Client: The target is EscU from Escherichia coli: GSHMASMSKDEVKREAKDTDGNPEIKGERRRLHSEIQSGSLANNIKKSTVIVKAPTHIAICLYYKLGETPLPLVIETGKDAKALQIIKLAELYDIPVIEDIPLARSLYKNIHKGQYITEDFFEPVAQLIRIAIDLDY

The starting nanobody, numbered sequentially, is: EVQLVESGGGQVETGGSLRLSCQASGSLFSILGLAWFRQRPGKEREFVATIDSEGDETTYGSSVKGRFTISRDNAKSTVYLQMNSLKPEDTAVYYCYAGDLESFSWGQGTQVTVSS

Computed backbone of the complex, before any changes:
């Protein structure tokens, strides 16, 4: 599994600090709670091929399956509290989590949930997915 | 690896229709998901449509949904794009795409020009 990731202590600590008193964070927590109750977040994380993160509160979940997807698909994105929950669920389901700050930020900015990656992301995302697949072998 | 050759492009009036074909060679066609992309003048290549290896699931870009239909015939190693209700903004070079994570296979493209 991906339990060898060392992100948990520092990211949990930052997530706890980030939740104090911000109204936008309260709104995001309500949306996150609804997604958890519906099971849609957990299902998307469980089927993810790899998660790319920035330690400053971003997580991007990528899905690729030969024959099903012609390109990697962004199936979940998260910032702040949702990003931490994504990482926790990834650890639970043994989904590889790889830190790449520029890639995570650029994907978050340019590719929305439910979209295939665009050409600028082909090579860096393919490399991440090859690494994730090799870890399972 | 798969090699891809697009055809069926041309000039058509606004509101018209065209059907693009993409002929594939190579033994892996039947196990790959396939896609159409396009490159409009001065723009980067953008997603148009995709179809899974069995032809059961399709997805479309928002600007073409409802007007374009992707299909495939695995016995003929061919993927199609039926384009209806064409608009001037659909003018582009259309590319067929297939690939795995080891390589990204593109056709050479076919030009579609939609006149006002």
């Amino acid at each position: 599994g991906s339990h060898m990731a060392s992100m948990s202590k520092d990211e949990v600590k930052r997530e706890a600090k980030d939740t104090d008193g911000n109204p936008e964070i309260k709104g995001e927590r309500r949306r996150l709670h609804s997604e958890i109750q519906s099971g849609s977040l957990a299902n998307n994380i469980k089927k993810s091929t790899v998660i790319v993160k920035a330690p400053t509160h971003i997580a991007i979940c990528l899905y690729y399956k030969l024959g099903e997807t012609p390109l990697p698909l962004v199936i979940e994105t998260g910032k702040d509290a949702k990003a931490l929950q994504i990482i926790k669920l990834a650890e639970l389901y043994d989904i590889p989590v790889i830190e790449d700050i520029p890639l995570a930020r650029s994907l978050y900015k340019n590719i929305h949930k439910g979209q295939y990656i665009t050409e600028d992301f082909f090579e860096p995302v393919a490399q991440l997915i090859r690494i994730a697949i090799d870890l399972d072998y | 690896e798969v090699q891809l050759v697009e055809s069926g492009g041309g000039q058509v009036e606004t509101g018209g229709s065209l059907r693009l074909s993409c002929q594939a060679s190579g033994s892996l066609f039947s196990i790959l998901g396939l896609a159409w992309f396009r490159q409009r003048p001065g723009k980067e290549r953008e997603f148009v449509a995709t179809i899974d290896s069995e032809g059961d699931e399709t997805t479309y870009g928002s600007s073409v949904k409802g007007r374009f239909t992707i299909s495939r015939d695995n016995a003929k190693s061919t993927v199609y794009l039926q384009m209806n209700s064409l608009k001037p903004e659909d003018t582009a070079v259309y590319y067929c795409y297939a690939g795995d994570l080891e390589s990204f296979s593109w056709g050479q493209g076919t030009q579609v020009t939609v006149s006002s």

Consultant: Every structure and change in binding described here is computed, not measured.

Client: The binder's T50 rests on target P70 and Y116, Y97 on P70, L71 and F122, and F104 on F122 and A126. If I introduce T50W, Y97F and F104V, does binding go down?

Consultant: Yes, predicted binding drops sharply, and no reliable pose emerges. Tryptophan may crowd its site while valine underfills another, but the effects are inseparable.

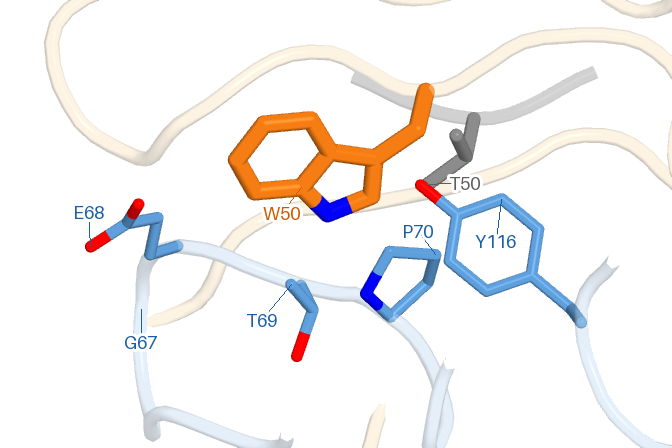
T50W near target P70 and Y116, with old side chains gray, new ones orange and target residues blue. The close-ups each come from a single predicted structure, whose polar contacts are dashed; a bond that most other predictions lack is treated as absent in the text.

Client: Y97 covers target P70, L71 and F122, while D100 grazes Y64 and L66. What do Y97K and D100Y do to binding?

Consultant: They greatly weaken predicted binding, leaving the placement uncertain. Lysine's charge probably suits that nonpolar patch poorly.

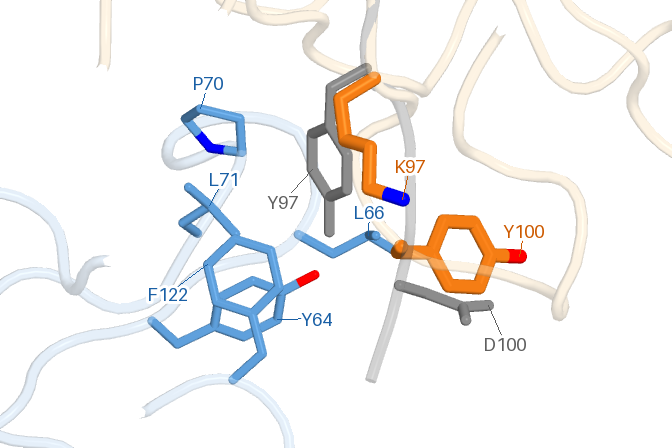
Y97K and D100Y overlaid on the earlier pose, near target Y64, P70 and L71.

Client: In CDR3, E102 skims target R130 and F104 lies against F122 and A126. Is the E102Y, F104W variant a poorer binder than the incumbent?

Consultant: No, it is predicted to bind better and becomes the incumbent. Y102 lies against target R130, and W104 reaches E123 as well as F122 and A126. Larger rings plausibly cover more of this helix.

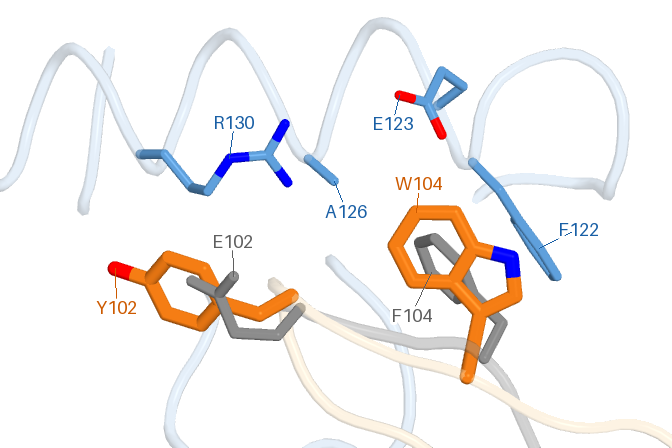
E102Y and F104W beside target F122, E123, A126 and R130.

Client: In CDR2, I51 has no lasting target contact and T59 brushes target Y116. Would I51M with T59F bind less or more avidly than the incumbent?

Consultant: Much less avidly, by prediction, with no dependable pose. Such sparse original contacts don't explain the loss.

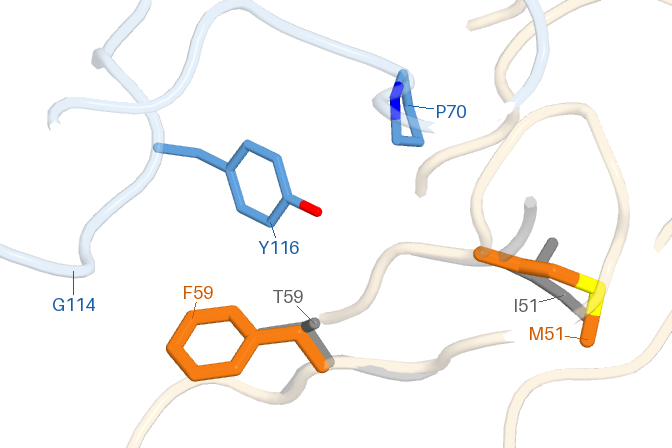
I51M and T59F overlaid on the earlier pose, near target P70, G114 and Y116.

Client: L34 lightly touches target P70, T59 grazes Y116, and G99 skims Y64 and P70. Suppose L34I, T59S and G99F were introduced. What would happen?

Consultant: Binding would probably weaken. I34 still grazes target P70, S59 loses steady contact, and F99 presses on Y64, L71, P72, F122 and A126. But the binder shifts and its W104 leaves target F122, so the new ring may displace an existing contact.

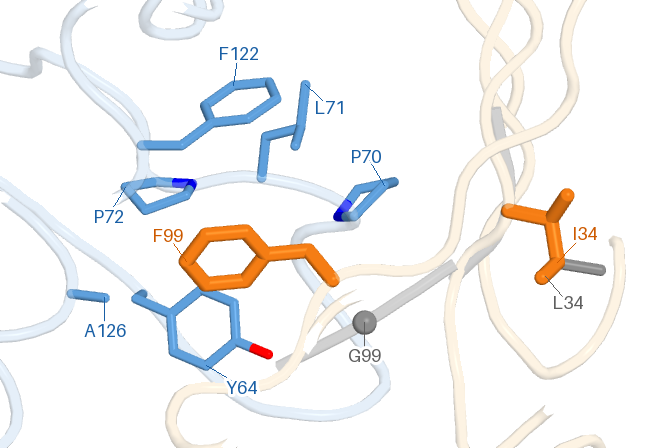
G99F and L34I near target Y64, P70 and F122, with the old binder overlaid on the new pose.

Client: L34 grazes target P70, and D100 grazes Y64 and L66. Does L34I with D100T improve binding?

Consultant: No, it's predicted to be roughly neutral, so the incumbent stays. Both new residues keep the same faint contacts, suggesting that the aspartate's charge matters little.

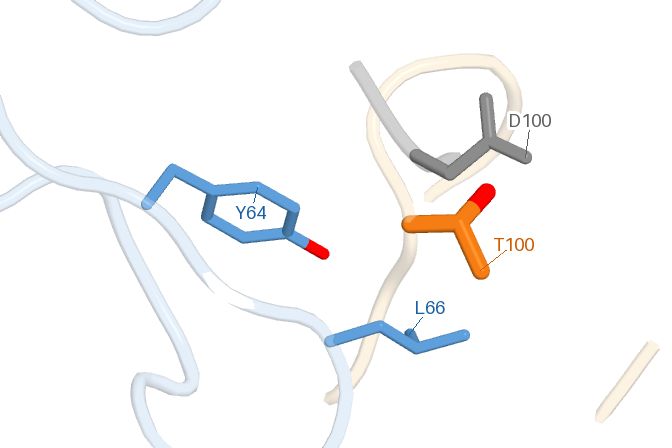
D100T beside target Y64 and L66.

Client: In CDR1, I31 brushes target L66 and G67, and G33 brushes G67 and P70. If I introduce I31L and G33A, does binding go down?

Consultant: No, predicted binding goes up, and both replacements are kept. L31 remains peripheral, while A33 nestles against target G67, E68, T69 and P70. Its methyl may fill a small gap along this loop, though it wasn't tried alone.

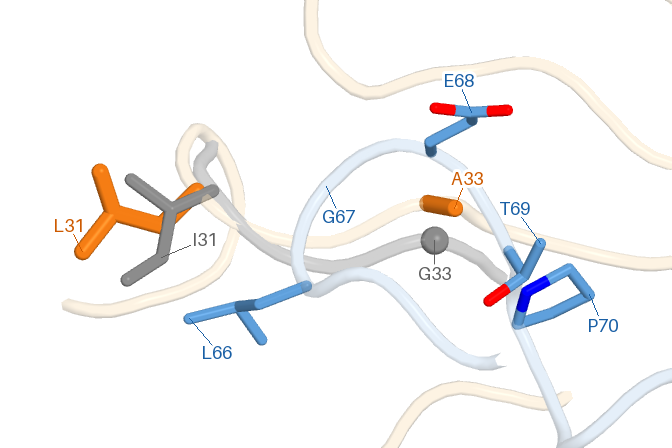
I31L and G33A along the target loop from L66 to P70.

Client: Y97 sits on target P70 and L71. L101 contacts Y64, A126, I129 and R130, and its backbone hydrogen-bonds to R130. What do Y97Q and L101I do?

Consultant: They weaken predicted binding severely. Q97 keeps its neighbors and hydrogen-bonds to the target's P70 backbone, but I101 retains only Y64 and I129. The pose shifts, moving the binder's W104 off target E123 and onto L71 and P72. Isoleucine's earlier branching may fit this site poorly.

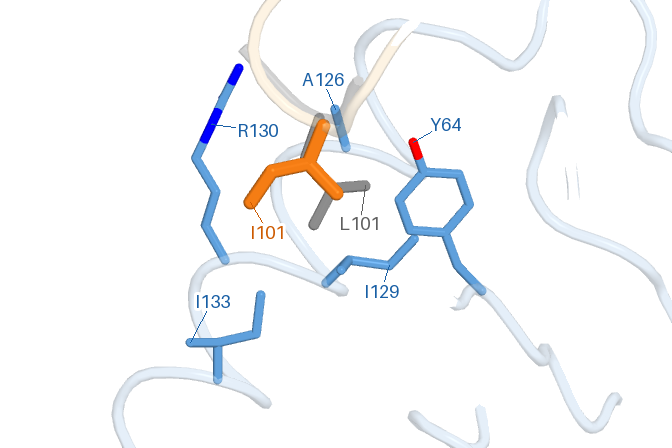
L101I among target Y64, A126, I129 and R130.

Client: L34 grazes target P70, E57 in CDR2 has no steady partner, and Y102 leans on R130. Is the L34I, E57K, Y102T variant a poorer binder than the incumbent?

Consultant: No, it is a better binder in the model, and all three carry forward. K57 forms a salt bridge with target E68, plausibly outweighing some lost contacts: I34 leaves target P70, T102 only skims R130, and A33 loosens from G67.

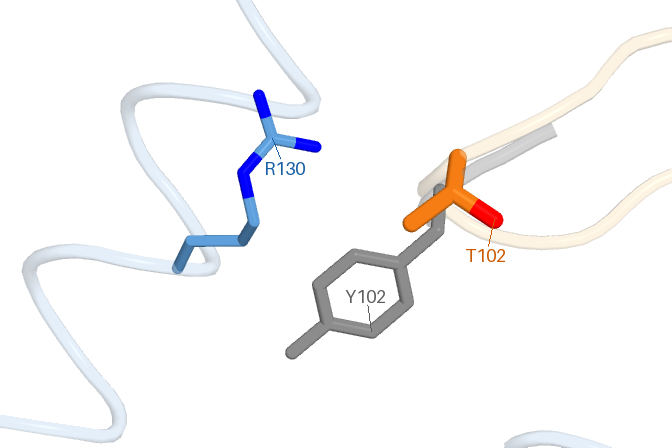
Y102T beside target R130.

Client: L101 sits among target Y64, A126, I129 and R130, T102 skims R130, and W104 covers F122 and E123. Would L101Q, T102E and W104H together bind less or more avidly?

Consultant: Far less avidly, the prediction says, and no convincing pose remains. Glutamine and histidine offer less nonpolar surface, which probably hurts against this helix.

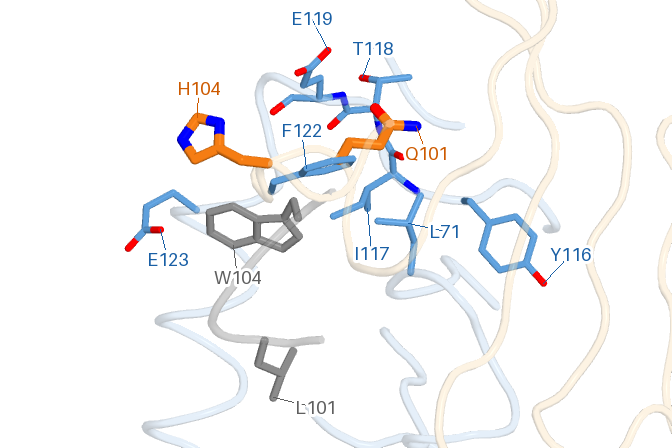
L101Q and W104H overlaid on the earlier pose, with target L71, F122 and E123.

Client: A35 in CDR1 meets target P70, Y97 covers P70, L71 and F122, and W104 meets F122 and E123. Suppose A35L, Y97E and W104V were introduced?

Consultant: Binding would probably weaken drastically, with no trustworthy pose. Burying glutamate against nonpolar residues could be costly, as could either change in size.

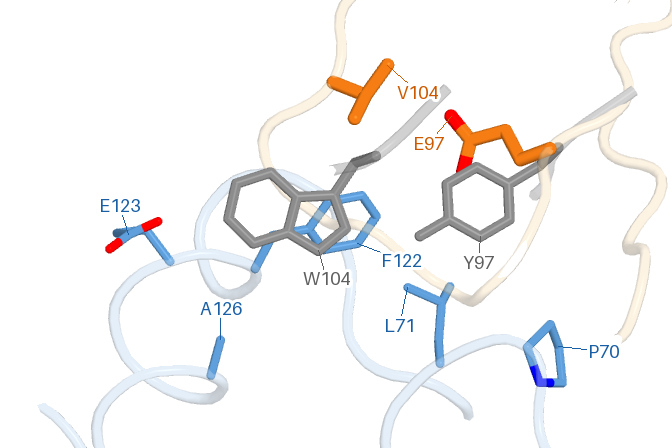
Y97E and W104V overlaid on the earlier pose, near target P70, L71 and F122.

Client: A33 fits against target E68, T69 and P70, and L101 against Y64, A126, I129 and R130. Does A33L with L101E improve binding?

Consultant: No, it makes predicted binding much worse and leaves the pose unresolved. Leucine may overfill alanine's space, and glutamate would enter largely hydrophobic surroundings despite the nearby arginine.

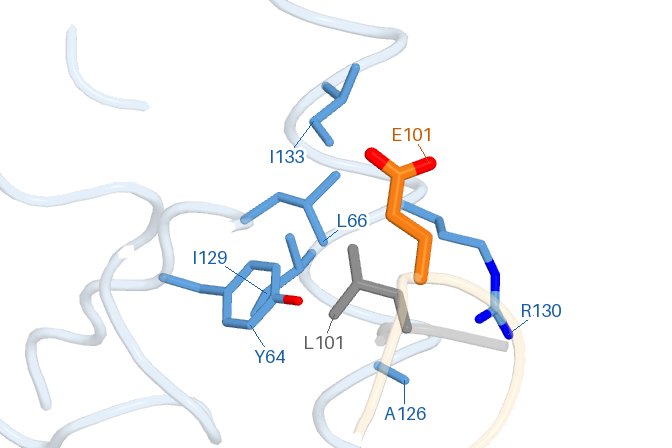
L101E overlaid on the earlier pose, among target Y64, A126, I129 and R130.

Client: A35 touches target P70, and W104 touches F122 and E123. If I introduce just A35L and W104V, does binding go down?

Consultant: Yes, predicted binding falls steeply, again without a credible pose. This pair is damaging even with the binder's Y97 intact, so the earlier loss can't be pinned on Y97E.

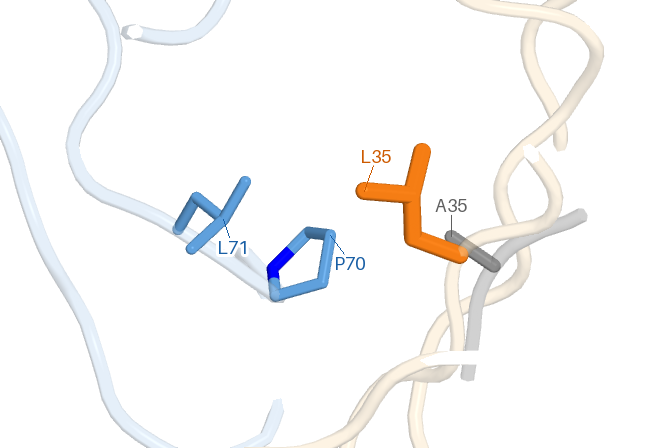
A35L beside target P70 and L71.

Client: A35 and T50 both meet target P70, T50 also meets Y116, and W104 lies on F122 and E123. What do A35W, T50I and W104L do?

Consultant: They greatly weaken predicted binding. The nanobody docks differently, with W35 on target Q115, I50 on H112, and L104 lacking a steady partner. Extra bulk around target P70 may prevent the original fit.

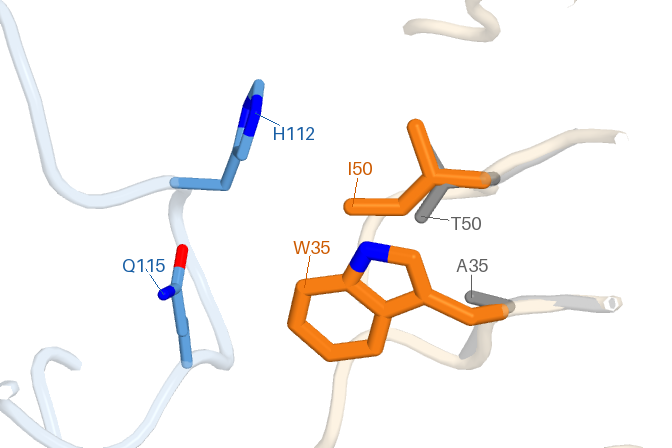
A35W and T50I near target H112 and Q115, with the old binder overlaid on the new pose.

Client: D52 in CDR2 grazes target G67 and E68, and D100 grazes Y64 and L66. Is the D52Y, D100I variant a poorer binder than the incumbent?

Consultant: Yes, a much poorer one by prediction. Yet Y52 rests on target E68, I100 meets Y64, P72 and F122, and A33 regains G67. These added contacts leave the decline unexplained.

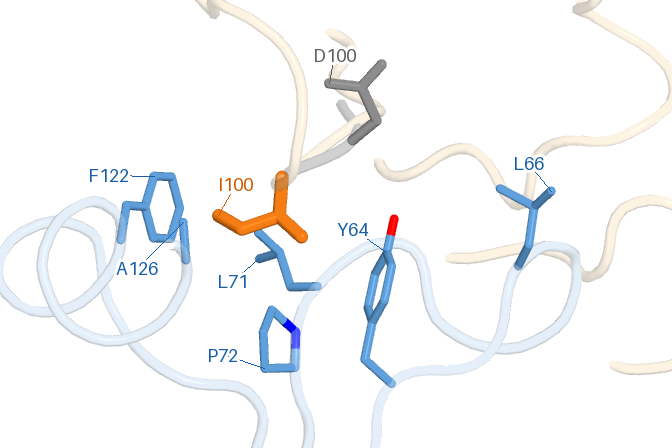
D100I near target Y64, P72 and F122.

Client: L31 brushes target L66 and G67, K57 pairs with E68, and Y97 covers P70, L71 and F122. Would L31M, K57R and Y97N together bind less or more avidly?

Consultant: Much less avidly in the model, with no settled pose. Arginine preserves the positive charge, so losing the tyrosine ring is the likelier cause, though that is not isolated.

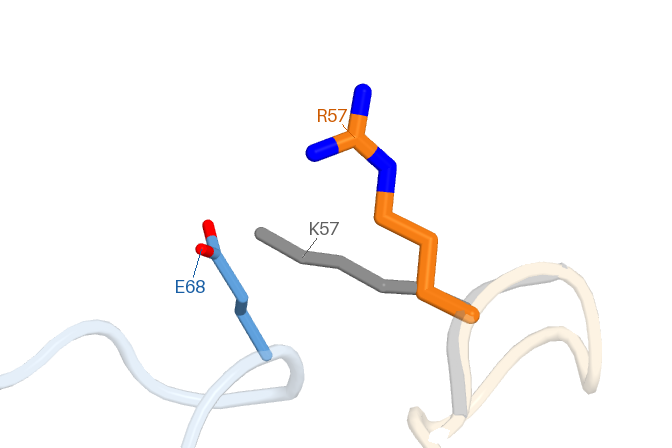
K57R overlaid on the earlier pose, beside target E68.

Client: Which design is best overall?

Consultant: The one carrying I31L, G33A, L34I, E57K, E102T and F104W. It is predicted to bind far better than the start, with a confidently modelled interface.

Its sequence is: EVQLVESGGGQVETGGSLRLSCQASGSLFSLLAIAWFRQRPGKEREFVATIDSEGDKTTYGSSVKGRFTISRDNAKSTVYLQMNSLKPEDTAVYYCYAGDLTSWSWGQGTQVTVSS

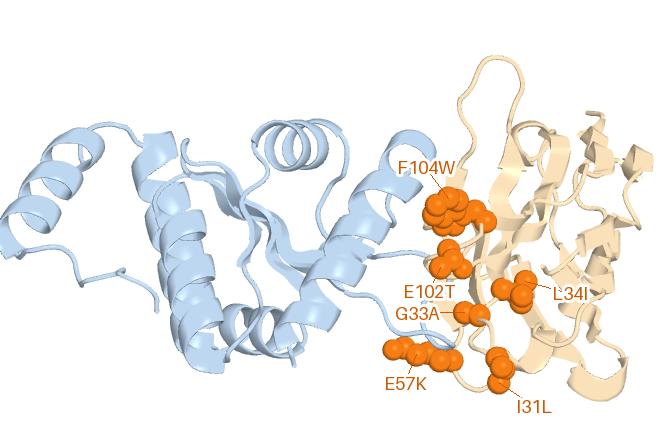
The final complex, with the target pale blue, the binder pale orange and side chains that differ from the start as orange spheres.

Client: What does this target want from a binder?

Consultant: The predictions favor a close fit to its G67–L71 loop and the helix spanning F122–R130. Along the loop, they favor small binder residues at 33, 35 and 50 around target P70, S53 hydrogen-bonding to the G67 backbone, and lysine at 57 opposite E68.

They also favor tyrosine at binder position 97 over target P70, L71 and F122, leucine at 101 among Y64, A126, I129 and R130, and a large aromatic at 104 against F122 and E123. The binder's framework residues F37, F47 and W106 cover target L71, Y116 and F122, respectively.

They disfavor bulk at binder positions 33, 35, 50 and 99, replacing Y97 or L101, and smaller side chains at 104. Those replacements all came in combinations, so individual blame is uncertain, and extra contacts alone don't ensure better predicted binding.